# Designing a minibinder against a GtrA family protein

Our target was a GtrA family protein from an Armatimonadota bacterium, or possibly one domain of it. The site was a largely hydrophobic, helical surface with a few polar side chains. Nothing went to the bench: every structure and effect on binding came from a model.

Target sequence: MTLAIRQFVKFAIVGAMSTAIDWTTHYLLYGVLGHLWNASIQSFVLSIAPGLENPRFDAAFTVFKAVSFCLATLNGFYFNRRWTFRIRGKEDAGKQLGRFFLVTGTGMLINVFVASQVHAGPGASTMNYLFSLACGTAAGMFWNFFGHKYWSFNTRAKERALD

Starting binder, 92 residues: SEEIIKSIITILQKLADLKKKIEAFQAKVDADRAEHAAVAAAGQESPASQAKQAAQAKQQIKDATPLLDMGTDILKDMVKLEVMIVEVLDDL

In silico complex, binder last:
Amino acid sequence: MTLAIRQFVKFAIVGAMSTAIDWTTHYLLYGVLGHLWNASIQSFVLSIAPGLENPRFDAAFTVFKAVSFCLATLNGFYFNRRWTFRIRGKEDAGKQLGRFFLVTGTGMLINVFVASQVHAGPGASTMNYLFSLACGTAAGMFWNFFGHKYWSFNTRAKERALD
Amino acid sequence: SEEIIKSIITILQKLADLKKKIEAFQAKVDADRAEHAAVAAAGQESPASQAKQAAQAKQQIKDATPLLDMGTDILKDMVKLEVMIVEVLDDL
Repeated sequence: MTLAIRQFVKFAIVGAMSTAIDWTTHYLLYGVLGHLWNASIQSFVLSIAPGLENPRFDAAFTVFKAVSFCLATLNGFYFNRRWTFRIRGKEDAGKQLGRFFLVTGTGMLINVFVASQVHAGPGASTMNYLFSLACGTAAGMFWNFFGHKYWSFNTRAKERALD
Repeated sequence: SEEIIKSIITILQKLADLKKKIEAFQAKVDADRAEHAAVAAAGQESPASQAKQAAQAKQQIKDATPLLDMGTDILKDMVKLEVMIVEVLDDL
């Protein structure tokens, strides 16, 4: 119980720093390069996925969000592995990275899904908006924490060391 | 102890430095956008040639390079700050 609470607090701190990196990276890429390359990125993405054609679809925003997500996820992987969960050595590091991306990506989908179900739609009050974001964030955070604790960073070497 | 207090003070100083870098970056991005919007508006009063449009696009790319350098430096500083925070909290 106490160990899990300490790990959750460390996980939340790393998550906050990763979010800051995600936000800054996206602002940098989209704010500087988005206006330069919007039409080129739009044409390329629609040449691959024409079903996304929509007046409101901004391919540059989405592509740069994918990049910022990857960088933030790498930051989170490093610090959670080393600091939150205290995994030493490089054994299974590639496997753990893949699992980390899958759990984190799933957590993002859970966040969006839960927030969307709570949100009342266009014209919703500010309180409903904030509540929807909080619910999505909480659901995604619980998924991410337990997924990382029990799957992403669960290694055979760690289990055998405890035996 | 005095070592932990010094480390916290260093972290706060680096946070202040990072805030200043972010503010300088935001101001430069805003100025760049305002400059290129004004140039585009001025160019629309005559029949635009492909050469004028190409020159404007080339200048925008050239102006973006220092902004990318500033942003990269900010991201490096953020990661360095995260290391410092983790080390201080790990001692607690």

The binder's second helix ran from the target's L36 to its W83, while the first met the target's Y27 and L28. A script made each variant from the template, meaning the best design so far.

## Along the two helices

With E82->L, the binder was a weaker predicted hit than the template. The glutamate, late in helix 2, had rested against the target's M17 and F79 and hydrogen-bonded to its N75. Leucine could not make that bond, a possible cause, but the model could not place this variant reliably.

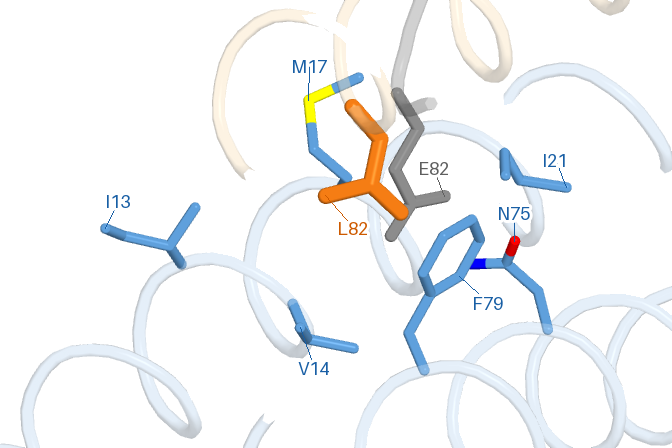
E82->L near the target's M17, N75 and F79, with the old side chain gray, the new one orange and target residues blue. The close-ups each come from a single predicted structure, whose polar contacts are dashed; the description keeps to bonds found in a majority of the models.

R33->Q left the modelled hold on the target about as it was. This helix 1 arginine had only grazed the target's H35. Glutamine leaned on that histidine and hydrogen-bonded to it and to the target's G31 backbone, yet the extra contacts brought no clear gain.

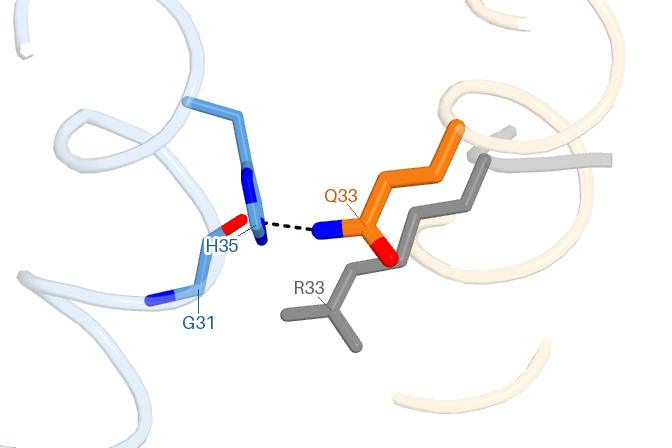
R33->Q beside the target's G31 and H35.

It seemed that G71->L/M78->N/V86->W/D90->E lowered the predicted affinity. In the template, G71 had brushed the target's L28, M78 had covered its A20, I21 and T24, V86 had met its F79 and W83, and D90 had formed a salt bridge with its R86. Crowding or lost hydrophobic contact might have been responsible, but no trustworthy complex emerged.

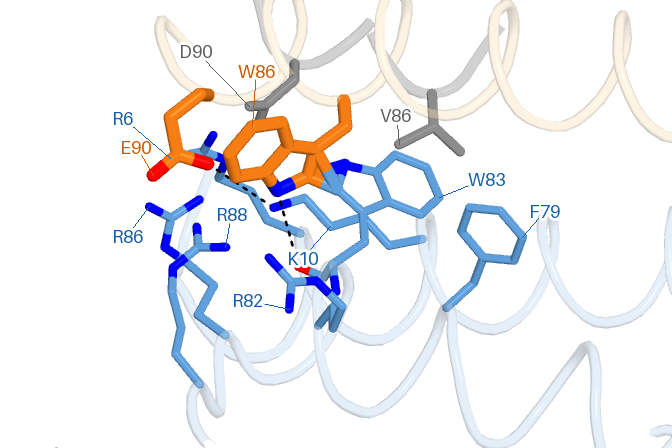
V86->W/D90->E near the target's F79, W83 and R86.

The binder with K19->S was a stronger predicted hit, and became the template. Neither lysine nor serine at this helix 1 position kept a steady contact with the target, so the contacts did not explain the gain.

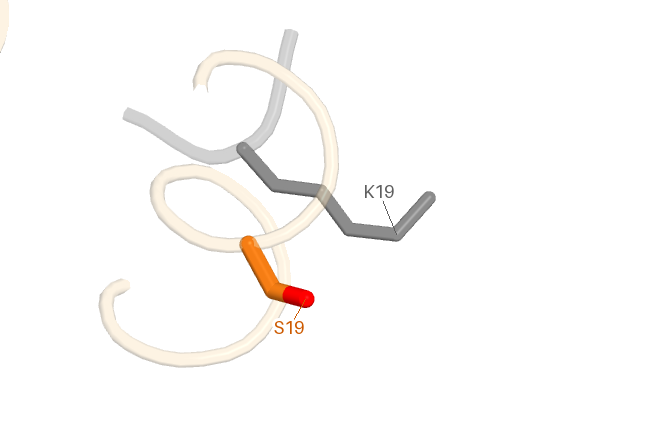
K19->S, with no target residue close enough to be drawn.

Q26->R/T72->I/M78->Q/E82->P left the computed hold roughly unchanged. Position 26 let go of the target's Y27, and 72 lost a faint touch on its L28. Glutamine 78 kept the target's A20 and hydrogen-bonded to its T24, while proline 82 kept only its M17. Other contacts shifted, with the binder's F25 and V29 reaching the target's V32, which may have offset the losses.

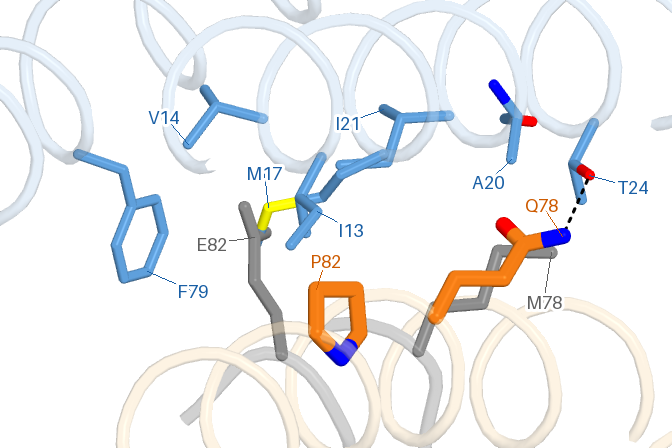
M78->Q/E82->P near the target's M17, A20, T24 and F79.

## Both ends of the second helix

Q60->V/I61->G/L68->F/E82->Q appeared to leave the predicted affinity far lower. The binder's Q60 and, faintly, I61 had touched the target's L36, and L68 had nestled among its L28, V32 and L33. With E82 also replaced, both ends of the interface changed, and glycine may have loosened the helix. The model found no dependable arrangement, so no single swap could be blamed.

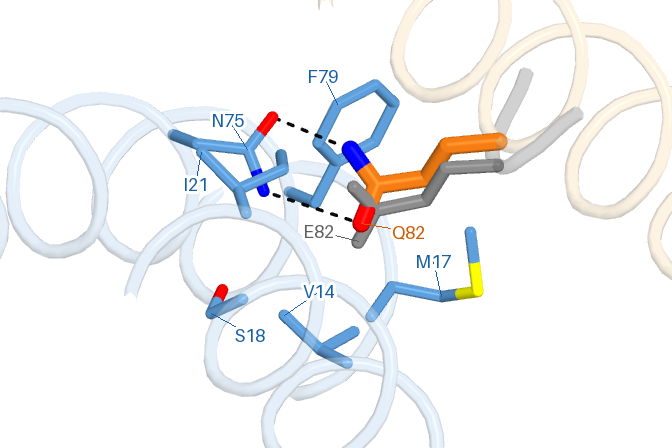
E82->Q near the target's M17, N75 and F79.

## The first helix at the target's Y27

With Q26->R alone, the binder was a comparable hit to the template in the model. Arginine lay against the target's Y27 just as glutamine had, suggesting that either long side chain could serve.

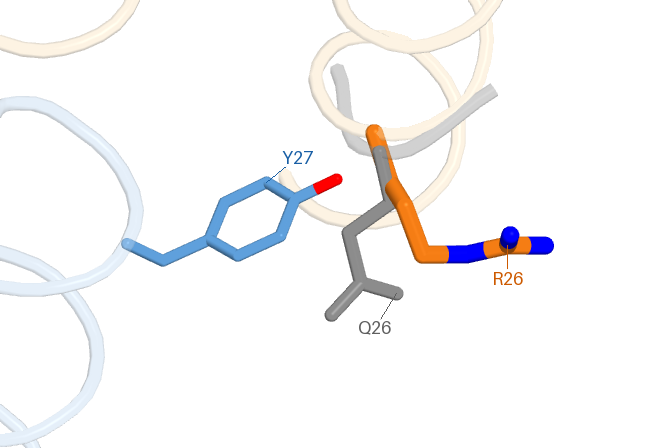
Q26->R beside the target's Y27.

## The second helix, from the target's L36 to its F79

Q60->A/A64->R/L68->A/L92->M left the predicted hold far looser. The alanines shortened side chains that had met the target's L28, V32, L33 and L36, and a large, charged arginine replaced an alanine just beside its V32 and L36. The terminal L92 had made no lasting contact. A spoiled hydrophobic patch was a plausible cause, though the binder's placement was too uncertain to tell.

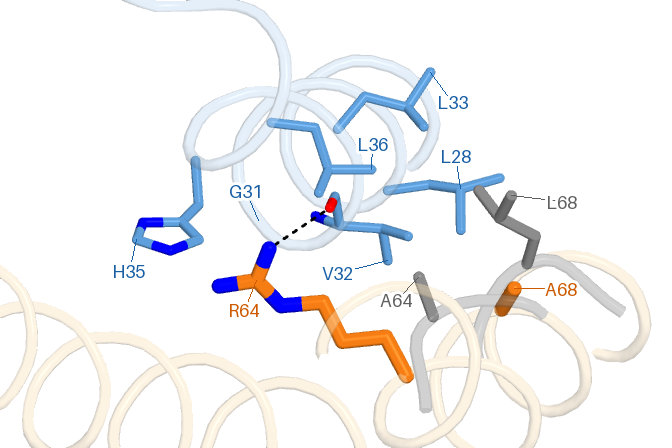
A64->R/L68->A near the target's L28, V32, L33 and L36.

Q26->D/L67->I/M78->I/E82->D seemed to leave the computed affinity much lower. The original residues had met the target's Y27, V32, I21 and N75, respectively. Aspartate is short, and isoleucine branches close to the backbone, so reach and fit may both have suffered. There was no credible complex to check this against.

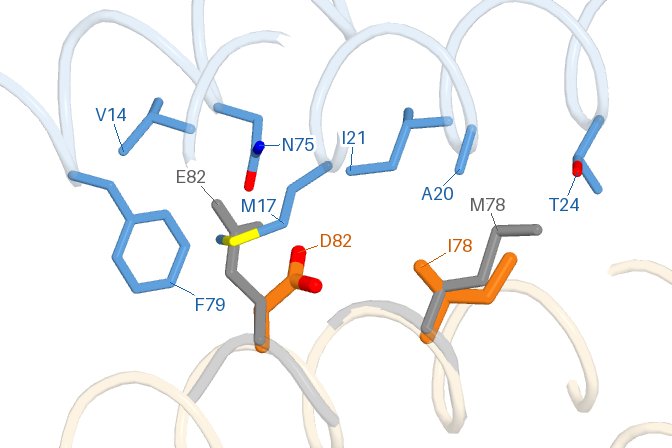
M78->I/E82->D near the target's M17, I21, T24 and N75.

With E82->D alone, the binder was a weaker predicted hit. Aspartate still touched the target's M17 and F79 and bonded to its N75, so keeping the charge and partners was not enough. The shorter side chain may have shifted the binder, since its distant V29 and D30 lost hold of the target's Y27.

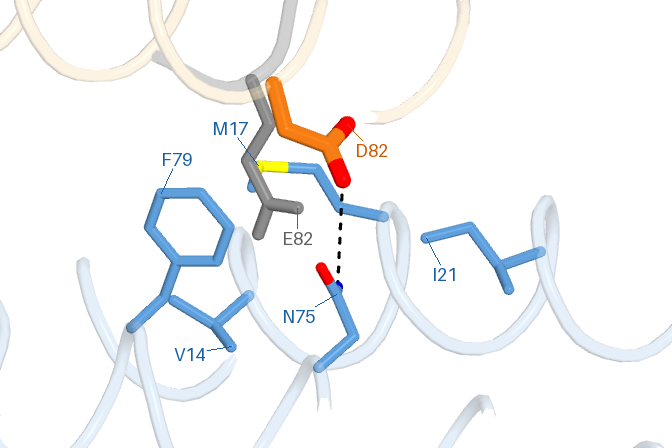
E82->D near the target's M17, N75 and F79.

## The first helix and positions outside the interface

D17->E/F25->W/Q26->R/E45->Q left the modelled hold tighter, and all four swaps entered the template. Positions 17 and 45 had no steady target contact before or after. Tryptophan kept the phenylalanine's contacts with the target's Y27 and L28, arginine stayed on its Y27, and the binder's V29 gained its V32. The larger ring may have helped, but it was never tested alone.

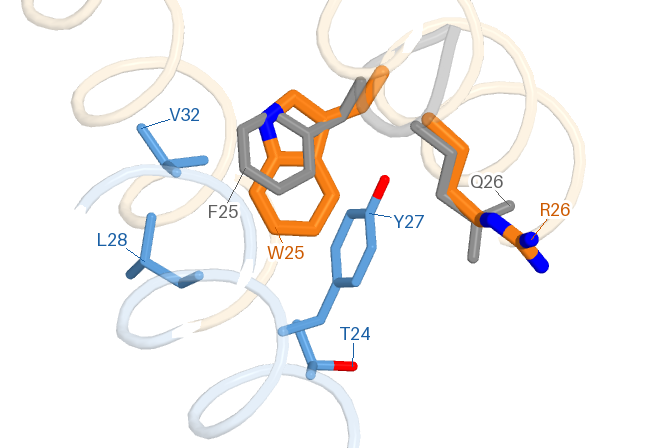
F25->W/Q26->R near the target's Y27, L28 and V32.

Q59->E appeared to leave the predicted affinity far higher, and was carried forward. Neither residue at this helix 2 position held a contact with the target, yet helix 1 changed partners. The binder's S19 and I22 took over the target's Y27, with the serine hydrogen-bonding to it. The binder's W25 and R26 left that ring and lay by the target's H35. This reseating may have underlain the gain, though how the new charge caused it was unclear.

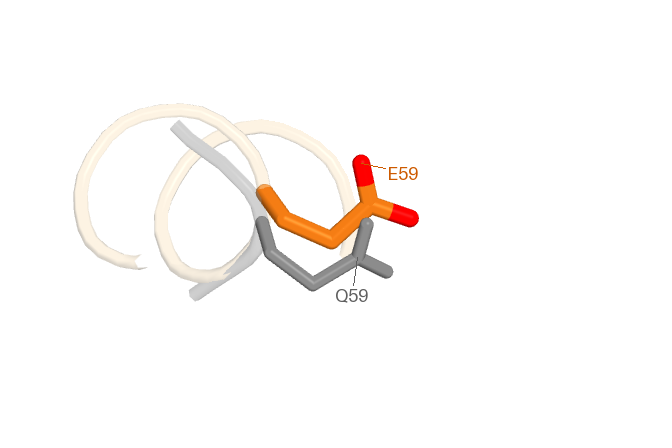
Q59->E, with no target residue close enough to be drawn.

## Around the target's N75

With E82->P, the binder was a far weaker predicted hit, and could not be positioned with any certainty. Proline could not replace glutamate's bond to the target's N75, and it tends to disrupt helices. Yet it had been tolerated alongside three other swaps on an earlier template, so its cost apparently depended on context.

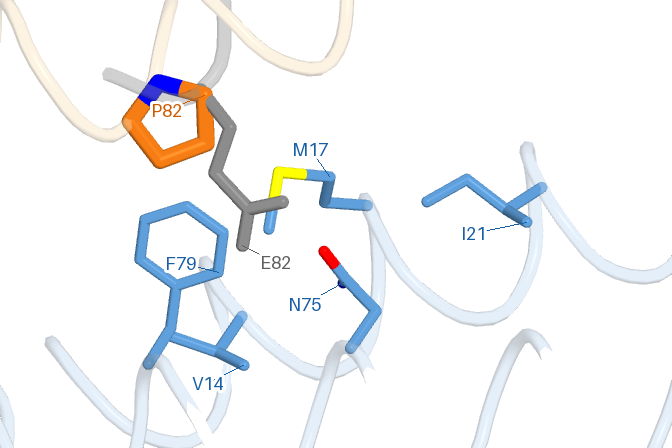
E82->P near the target's M17, N75 and F79.

L18->F/V79->S/E82->N/L92->A left the computed hold looser. Phenylalanine 18 turned a glancing contact into packing against the target's Y27 and L28, and asparagine 82 kept glutamate's partners. However, serine 79 gave up light contact with the target's I21 and N75, and alanine 92 lost a backbone hydrogen bond to its K10, only skimming its R6. Those losses, or the shorter residue at 82, may have outweighed the new packing.

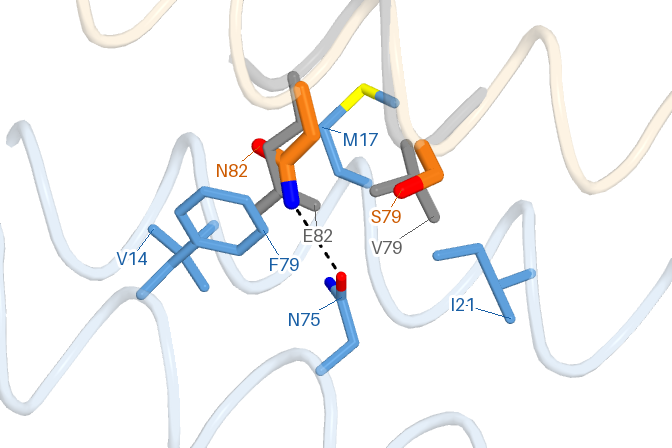
V79->S/E82->N near the target's I21, N75 and F79.

## Around the target's V32 and H35

L68->F seemed to leave the predicted affinity far lower. Leucine had touched the target's L28, V32 and L33, whereas phenylalanine missed V32. The binder's S19 and I22 also lost the target's Y27, and its W25 and R26 returned there. The rigid ring probably fitted poorly enough to undo the new seating of helix 1.

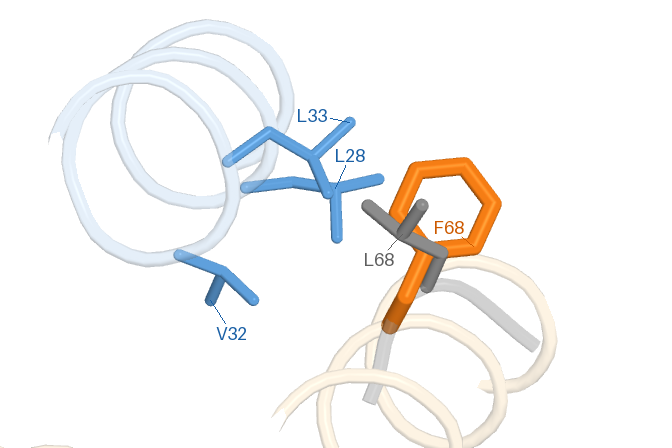
L68->F among the target's L28, V32 and L33.

The binder with L15->Q/R26->K/V29->T/V79->I was a comparable predicted hit, so the template stayed. Glutamine 15 turned a faint contact with the target's T24 into a hydrogen bond. Lysine 26 lay against the target's G31 and H35 but lacked arginine's bond to the G31 backbone. Threonine 29 stayed on the target's H35, and isoleucine 79 remained peripheral. The gained and lost bonds may have balanced.

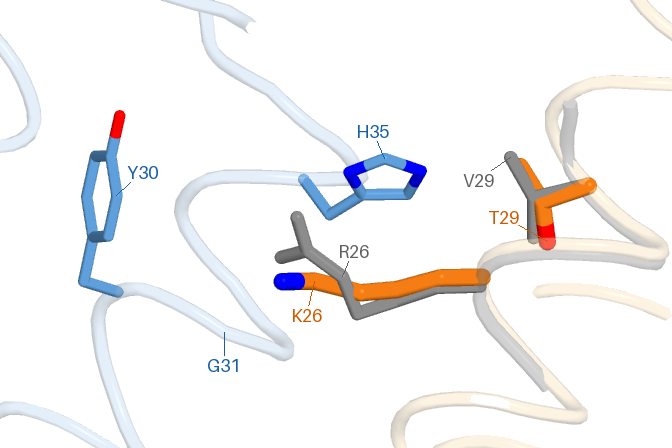
R26->K/V29->T near the target's G31 and H35.

L67->A left the modelled hold far looser. Alanine still touched the target's V32, as leucine had, but with much less hydrophobic surface. Again the binder's S19 and I22 lost the target's Y27, and its W25 moved back onto that ring. Leucine's bulk thus seemed to support the seating of helix 1.

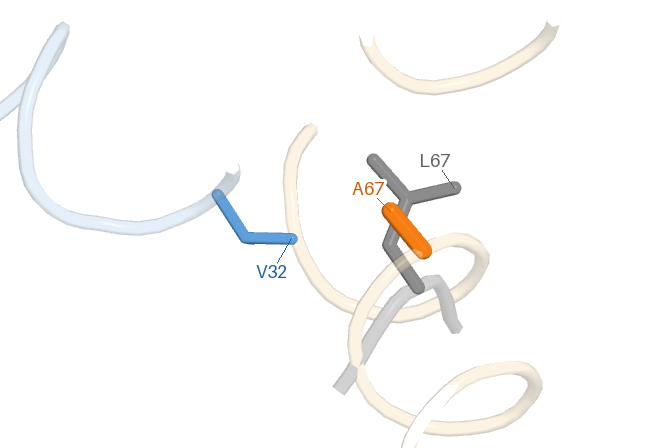
L67->A beside the target's V32.

## The whole interface

The best design carried D17->E/K19->S/F25->W/Q26->R/E45->Q/Q59->E. It was predicted to bind far better than the start, with a confidently modelled interface.

Final binder: SEEIIKSIITILQKLAELSKKIEAWRAKVDADRAEHAAVAAAGQQSPASQAKQAAQAKEQIKDATPLLDMGTDILKDMVKLEVMIVEVLDDL

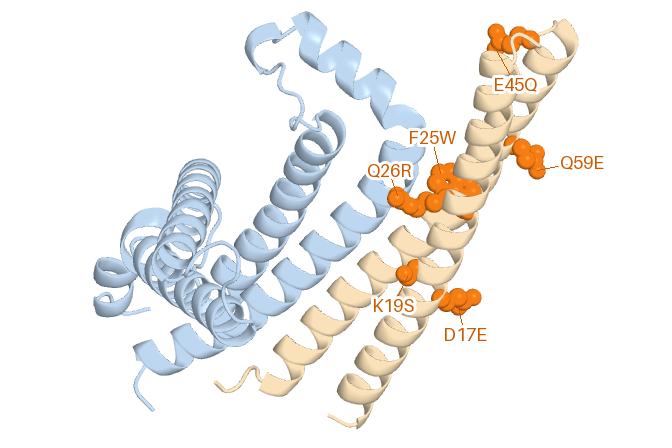
The final complex, with the target pale blue, the binder pale orange and side chains that differ from the start as orange spheres.

So what did this target want? The predictions favored leucines at binder positions 67 and 68, against the target's patch of L28, V32 and L33. Shrinking the first to alanine or enlarging the second to phenylalanine was very costly. At binder position 82 they favored glutamate, reaching the target's N75 while lying against its M17 and F79. Leucine, aspartate and proline each fared worse as single swaps.

Between and beyond those anchors, the binder's L75, M78, L81, V83 and V86 supplied hydrophobic cover, and its D90 paired with the target's R86, though none was tested alone.

On helix 1, the favored arrangement put S19, I22 and E23 at the target's Y27, W25 against its V32, H35 and L36, and a long basic residue at 26 beside its H35. The predictions also favored serine at 19 and glutamate at 59, although neither had a steady target contact when introduced. They gave little reason to chase extra hydrogen bonds at the rim, and good reason to avoid disturbing the two leucines and E82.